Fitting a nanobody to an arginine-rich site on a phage protein

The site considered here, on the PhiE125 gp8 family phage protein, sets arginines and histidines beside hydrophobic side chains and exposed backbone. A binder must therefore compensate charged groups for the water they lose while also fitting the nonpolar surface nearby. All structures and outcomes below are computed from modelled interfaces rather than measured.

The target sequence is: MTMFLVTPPALEPVTIADARAFLRISTESEDDILGRLITTARELVEAETGLALIDQTWRLRVDRWPRSGRLALFKYPIKAVTGVVAYRPDGAAISFLPDEFALHHDRRPQRLYMAQYPDASTFCGIEVDFIAGFGESGVEVPDTLKQAILTLTAHLYESRAGVNADAVQRSFPPIVNQMVDSWRRISL

The starting nanobody is: QVQLVETGGGLVQPGGSLRLSCTASGFTFSDYDMNWVRQAPGKGLEWLSSIDVDSKYITYADSVKGRFTISRDNAKNTLYLQMNSLQPDDTAVYFCARLNERVVGDEYDYWGQGTQVTVSS

Predicted complex (target, then binder):
Amino acid sequence: MTMFLVTPPALEPVTIADARAFLRISTESEDDILGRLITTARELVEAETGLALIDQTWRLRVDRWPRSGRLALFKYPIKAVTGVVAYRPDGAAISFLPDEFALHHDRRPQRLYMAQYPDASTFCGIEVDFIAGFGESGVEVPDTLKQAILTLTAHLYESRAGVNADAVQRSFPPIVNQMVDSWRRISL
Amino acid sequence: QVQLVETGGGLVQPGGSLRLSCTASGFTFSDYDMNWVRQAPGKGLEWLSSIDVDSKYITYADSVKGRFTISRDNAKNTLYLQMNSLQPDDTAVYFCARLNERVVGDEYDYWGQGTQVTVSS
């Protein structure tokens, strides 16, 4: 099974002006670098938590629908499932109607349910398209996550001259770990 | 610590009925989709039915559709399977299984010990 980003978020949860204020930077001369650091920090937080902060579109590919009719989606929160398409071996595509599937919103991971699911003997692949995010802008994003992004941005900014970004990816500063901890998928 | 305990199996004549129960402990039962699975002698595992946390989405294998009914009582932490019109081919060990939340598809992370159902004249 494969999941990939189709349409990235249109903006970041925090602004460059927010980052300048947080870092006490009084000029716009480093805005390009700050913008890249914000994007990096947001991607790191999304990877660590499994969240989608600003609305973005994803596609899940599976070879077959589970026999129970239940398919987990590992992005949160799911705003909508926009399409379910099954493929025959000859390449013909069958799109399912919105009332043929339902998203269960009560729990993480959210699950897509389909009572009349594609039969494995008839189809060779299934694609599920969905929108995940808290909303279209940072207004809808929880404040602790926005603060985590700003704090991580500042960490990367202060360290960029001599620190490998990969090392930062593997070890969040302790305060950032505390900010995101309640949002991590529960380890079972 | 997670425990699933099946009861209600036994010997029954063809055409008869049984009701299986599965009592859950060590986890928040109402947070998990639950399943019934069976294993006939000398055969692999066969998924029978699934039920979501609030009983809104229920699915059955074709082999039991119309004869078996899954249900749950979240207040009692108990999963049920009402089995009607039993046939010799239904002879198996029946397991209660918790859906694994860490995977996309049909995997179960905890199982009961099973209860034997034997359909014979």

Numbering is sequential along each chain and follows no antibody scheme. Each variant carries substitutions in the nanobody and is compared with the baseline, the best design so far.

R102V replaces a CDR3 arginine that rests against target L188. The variant ranks far worse. It cannot be placed reliably on the target, so it is only an inference that the short, branched valine lacks the necessary reach.

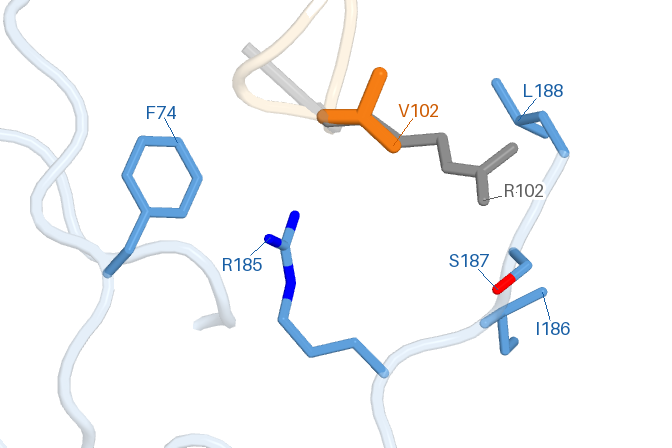
R102V is shown near target F74 and L188, with the old side chain gray, the new one orange and target residues blue. The close-ups each come from a single predicted structure, whose polar contacts are dashed; some don't hold up in repeat predictions, and the text doesn't count them.

In CDR1, D33I removes a salt bridge to target R70 and a hydrogen bond to Y113. Predicted affinity is essentially unchanged, and the substitution is not kept. Isoleucine lies against target R70 and R111, suggesting that nonpolar contact can offset the lost charge pairing.

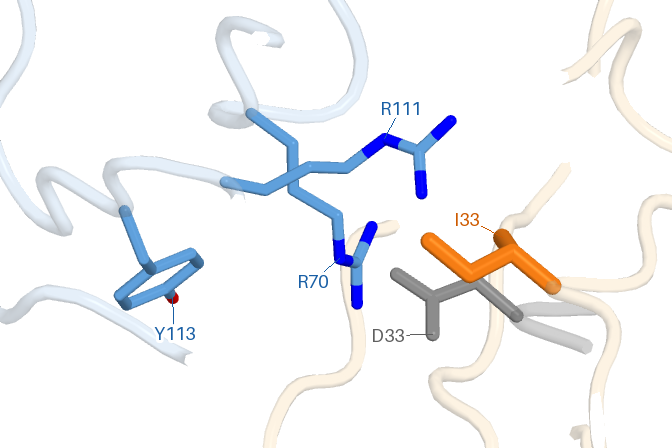
D33I is shown with target R70, R111 and Y113.

V104Q and D106L alter CDR3, where the valine contacts target M1, L71 and F74 and pairs with the A72 backbone, and the aspartate hydrogen-bonds to target R67 and S68. The predicted effect is strongly negative. No dependable pose emerges, but either polarity in a hydrophobic patch or lost hydrogen bonds could be responsible.

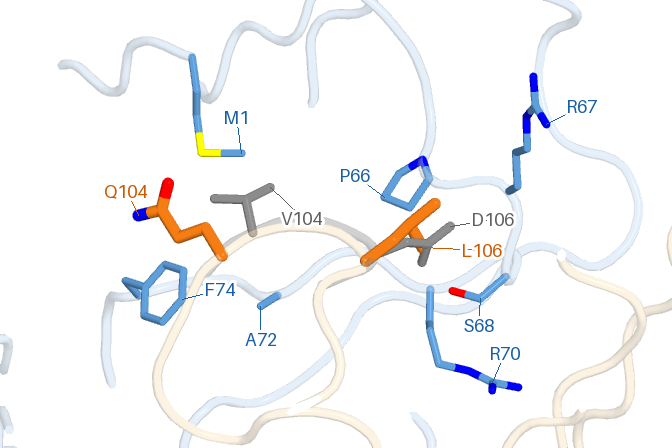
V104Q and D106L appear with target M1, R67, S68 and F74.

S50D, R102W and G105A change the residue beside target L188 and two with only marginal contacts, S50 near target S68 and R70, and G105 near P66. The combination ranks worse. Although D50 pairs with target R70 and W102 meets P109, R185 and I186, contacts with target Y113 and R111 are lost elsewhere and may outweigh these gains.

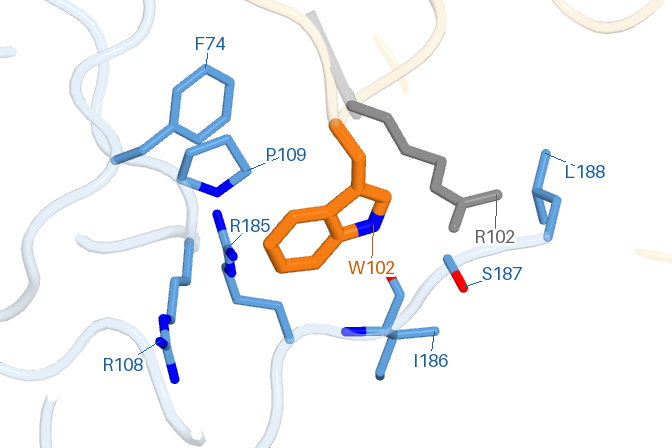
R102W is shown with target P109, R185 and I186.

I58D, T59L and G105M replace a threonine that hydrogen-bonds to target S68 and R70, along with residues that graze R70 and P66. Predicted affinity decreases. The binding geometry is uncertain, and loss of the threonine hydroxyl is only one possible cause.

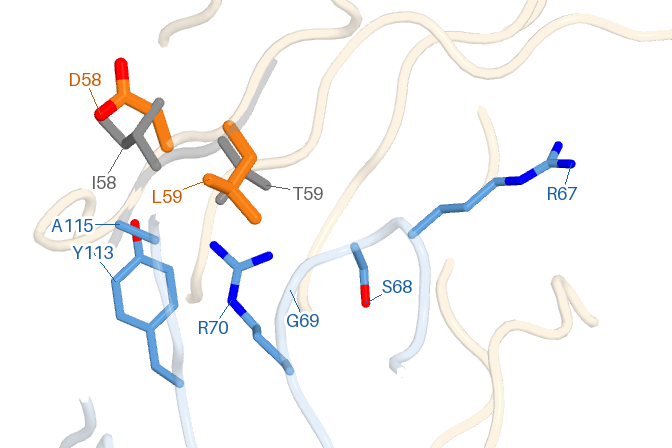
T59L and I58D appear beside target S68 and R70.

S50K and R102L revisit the serine near target R70 and the arginine against L188. This pair is computed to be highly unfavorable. Without a trustworthy pose, repulsion between the lysine and target R70 remains a conjecture, inseparable from the loss of R102.

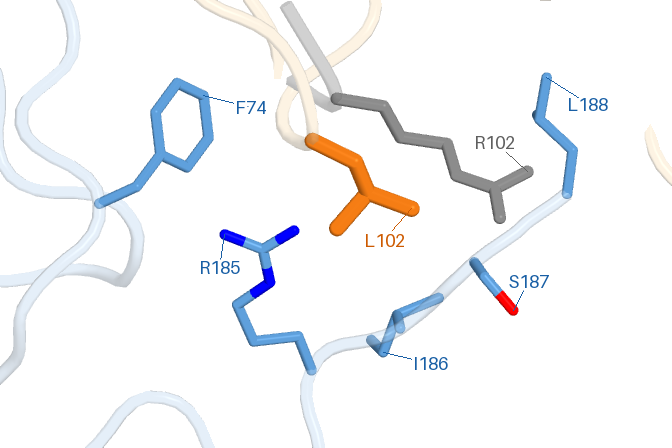
R102L is shown near target I186 and L188.

V53D and V103T replace valines that lightly brush the target, the former at H104 and R107, the latter at A72, F74 and R111. The modelled interface improves, and both substitutions enter the baseline. D53 forms a salt bridge with target R107 while T103 remains peripheral, making the charge pair the likelier cause, though neither substitution is tested alone.

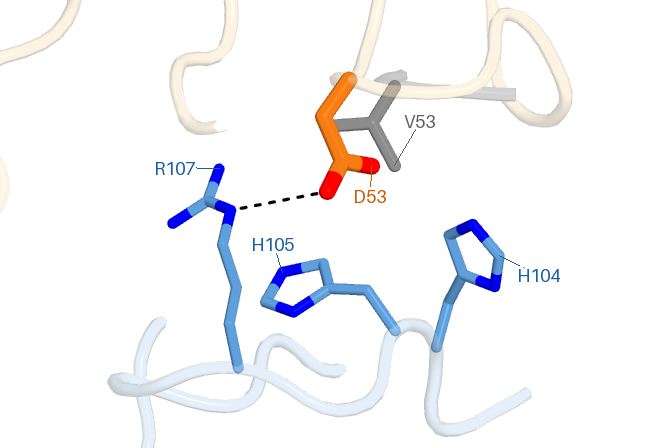
V53D is shown with target H104, H105 and R107.

D53Q, R102M and V104M alter that salt bridge, an arginine now only loosely near target L188, and the valine in the hydrophobic patch. The predicted effect is negative. M102 meets target S187 and M104 preserves the backbone pairing with A72, but Q53 scarcely engages R107, so the missing charge plausibly contributes.

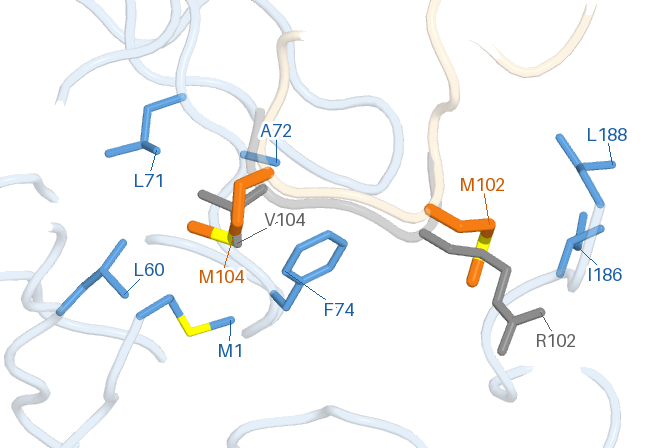
V104M and R102M appear with target M1, L71, A72 and L188.

D33S shortens an aspartate that now pairs with both target R70 and R107. Predicted affinity decreases sharply. Serine hardly reaches R70 and apparently supplies neither the charge of aspartate nor the compensating bulk of isoleucine.

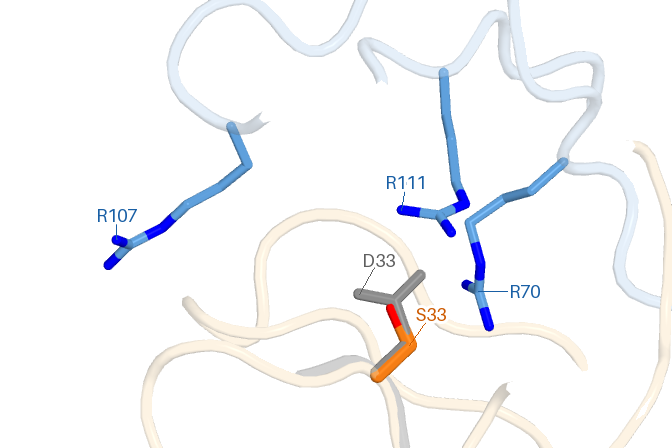
D33S is shown with target R70, R107 and R111.

D33Y gives up the same salt bridges for an aromatic side chain. It ranks better and becomes the baseline. Tyrosine lies against target R70, H104 and R111 and hydrogen-bonds to H104, while binder S50 and D52 gain polar contacts with R70. Broader packing, with neighbors attending to the charge, probably explains the gain.

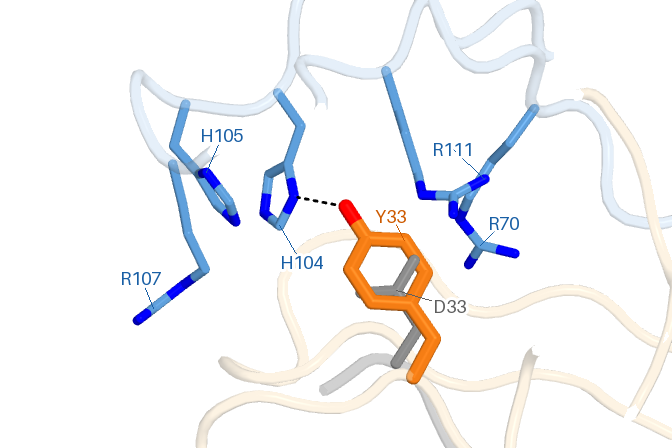
D33Y is shown with target R70, H104 and R111.

Y33D, L99E and G105A remove that tyrosine and change two residues at the fringe of target R111, the glycine also lying near P66. The modelled interface deteriorates markedly. D33 bridges target R70 and R111, and A105 meets P66, but binder D52 loses its salt bridge and binder D106 its hydrogen bonds to target S68. Crowded acids or a disturbed CDR3 loop could be at fault.

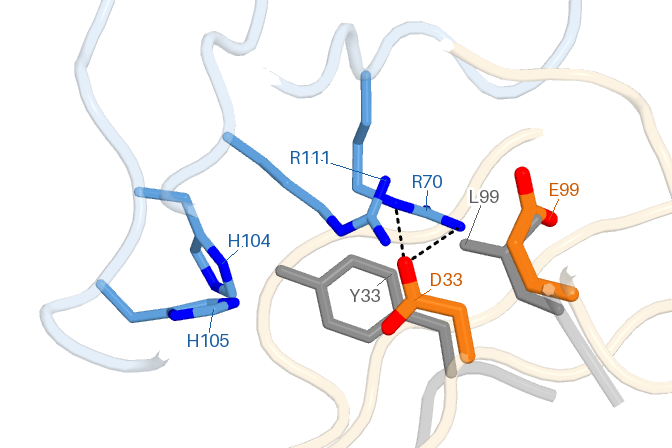
Y33D and L99E appear with target R70, H104 and R111.

Y33D and L99E are next combined with D52A, which removes an aspartate bonded to target R70 and H104. Predicted affinity increases over the tyrosine baseline, and all three are carried forward. D33 again bridges target R70 and R111, A52 and Y57 settle against R70, and E99 remains marginal. The D106 bonds to target S68 vanish here too, so their loss alone cannot explain the preceding result. The difference lies in removing D52, retaining G105, or both.

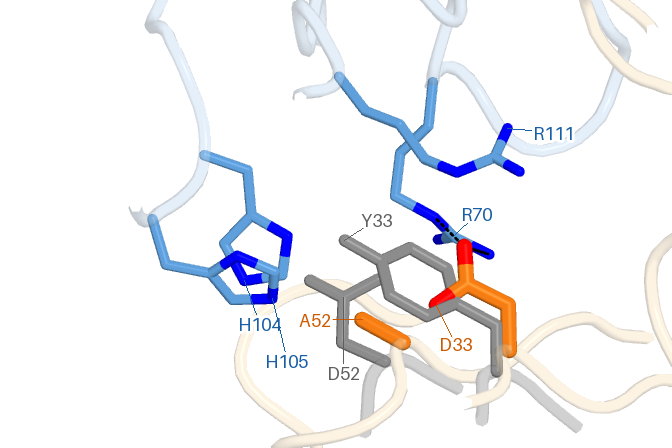
Y33D and D52A appear with target R70, H104 and R111.

In CDR2, D54S, S55G and Y57F change an aspartate hydrogen-bonded to target H104, a serine without a stable partner, and a tyrosine against target R70, H104 and Y113. The variant ranks far worse. F57 lies against target H104 and D106, several R70 contacts disappear, and binder D53 approaches the like-charged target D106, suggesting an unfavorable shift of the loop.

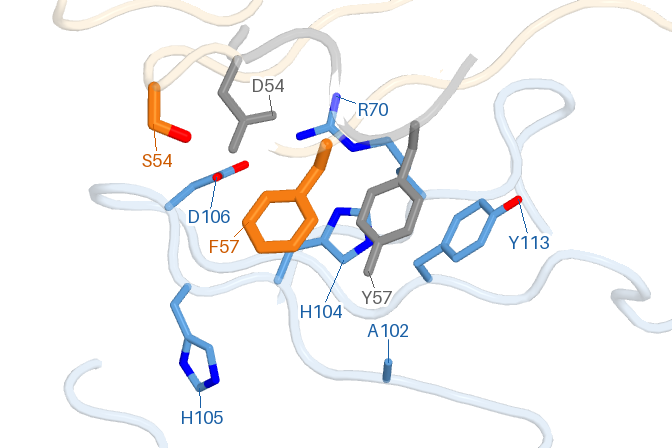
Y57F and D54S are shown with target R70, H104, D106 and Y113.

G105M alone adds a long side chain where glycine skirts target P66. It is computed to be unfavorable. Methionine reaches target R64, but binder V104 loses contact with target V62. Glycine may allow the loop to seat its valine, consistent with the poorer rank of every variant that replaces it.

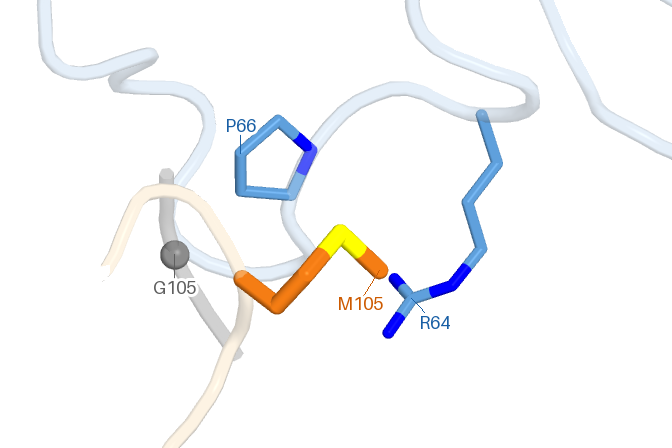
G105M is shown beside target R64 and P66.

I51D, D54S and G105L affect the hydrogen bond to target H104 and glancing contacts with R70 and P66. Their predicted effect is strongly negative. No reliable pose is available to apportion the loss, although charging the normally inward-facing position 51 could disrupt CDR2.

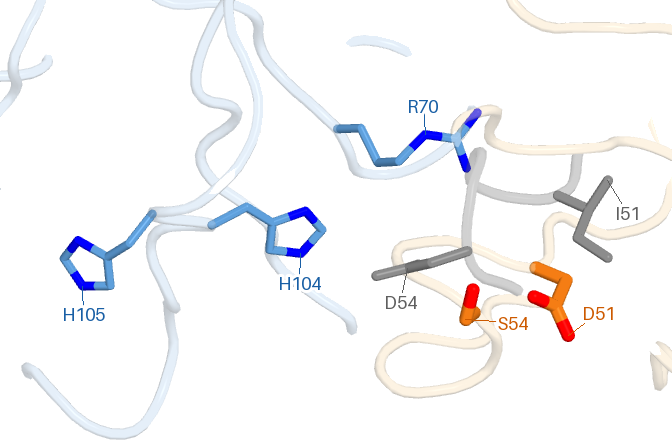
D54S and I51D appear near target R70, H104 and H105.

E101R reverses the charge of a residue resting on target P109. The rank is about the same, and the baseline stands. Arginine retains that contact and hydrogen-bonds to the target R108 backbone, suggesting that packing matters more than charge here.

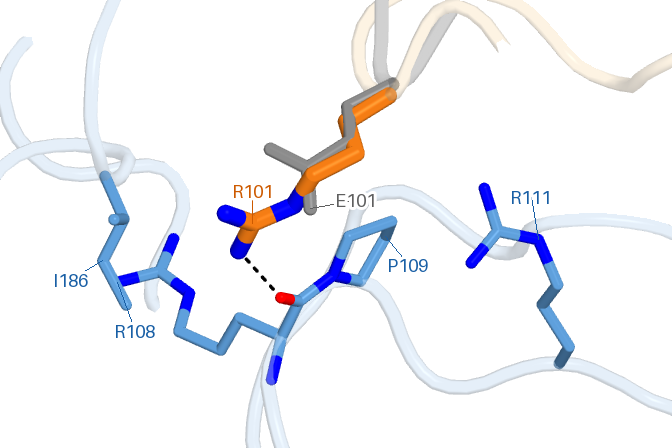
E101R is shown with target R108 and P109.

D54S alone isolates the aspartate that hydrogen-bonds to target H104. The modelled interface deteriorates. Serine makes little contact with H104, and binder D53 loses its hydrogen bond to target H105, so D54 probably helps position its neighbor too.

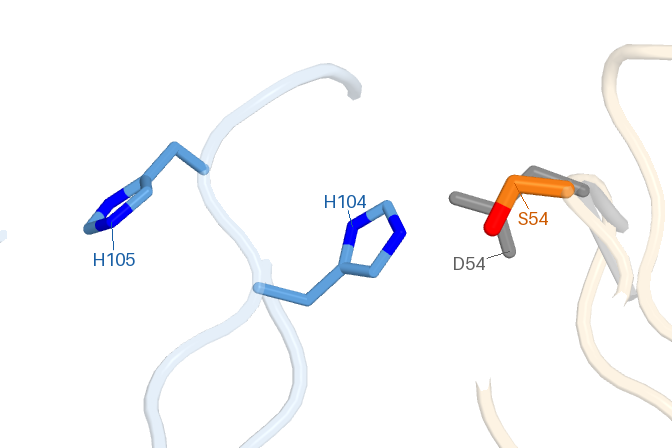
D54S is shown with target H104 and H105.

The best design overall carries D52A, V53D, L99E and V103T, with D33 restored, and ranks far better than the start with a confidently predicted interface. Its sequence is: QVQLVETGGGLVQPGGSLRLSCTASGFTFSDYDMNWVRQAPGKGLEWLSSIADDSKYITYADSVKGRFTISRDNAKNTLYLQMNSLQPDDTAVYFCARENERTVGDEYDYWGQGTQVTVSS

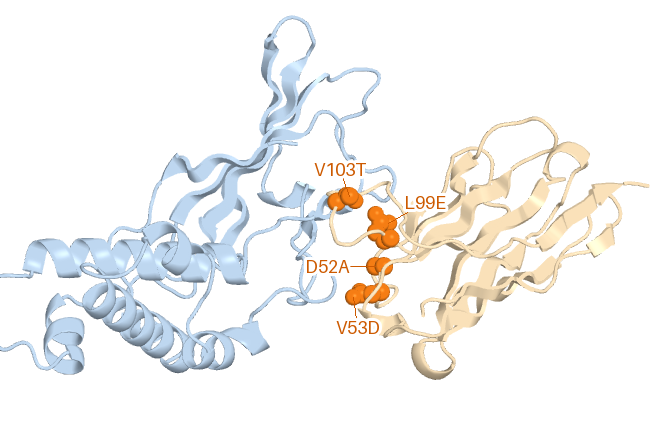
The final complex shows the target in pale blue, the nanobody in pale orange and the substituted side chains as orange spheres.

The predictions favor a binder with precisely placed acids: D31 and D53 for target R107, D33 for R70 and R111, D54 for H104, and D106 for R67. Position 33 can trade charge for bulk, with tyrosine favorable while D52 is present, but fares poorly with serine. Around target R70 and S68, the preferred arrangement combines a small A52, an aromatic Y57 and the hydroxyl-bearing S50 and T59. In CDR3, the models favor keeping hydrophobic V104 against target M1, V62 and L71, glycine at 105, and the long R102 beside target L188. They argue against replacing R102, enlarging G105 or shortening D54 and, less certainly because the evidence comes from combined substitutions, against a polar residue at 104, a nonpolar one at 106 or a lysine facing target R70.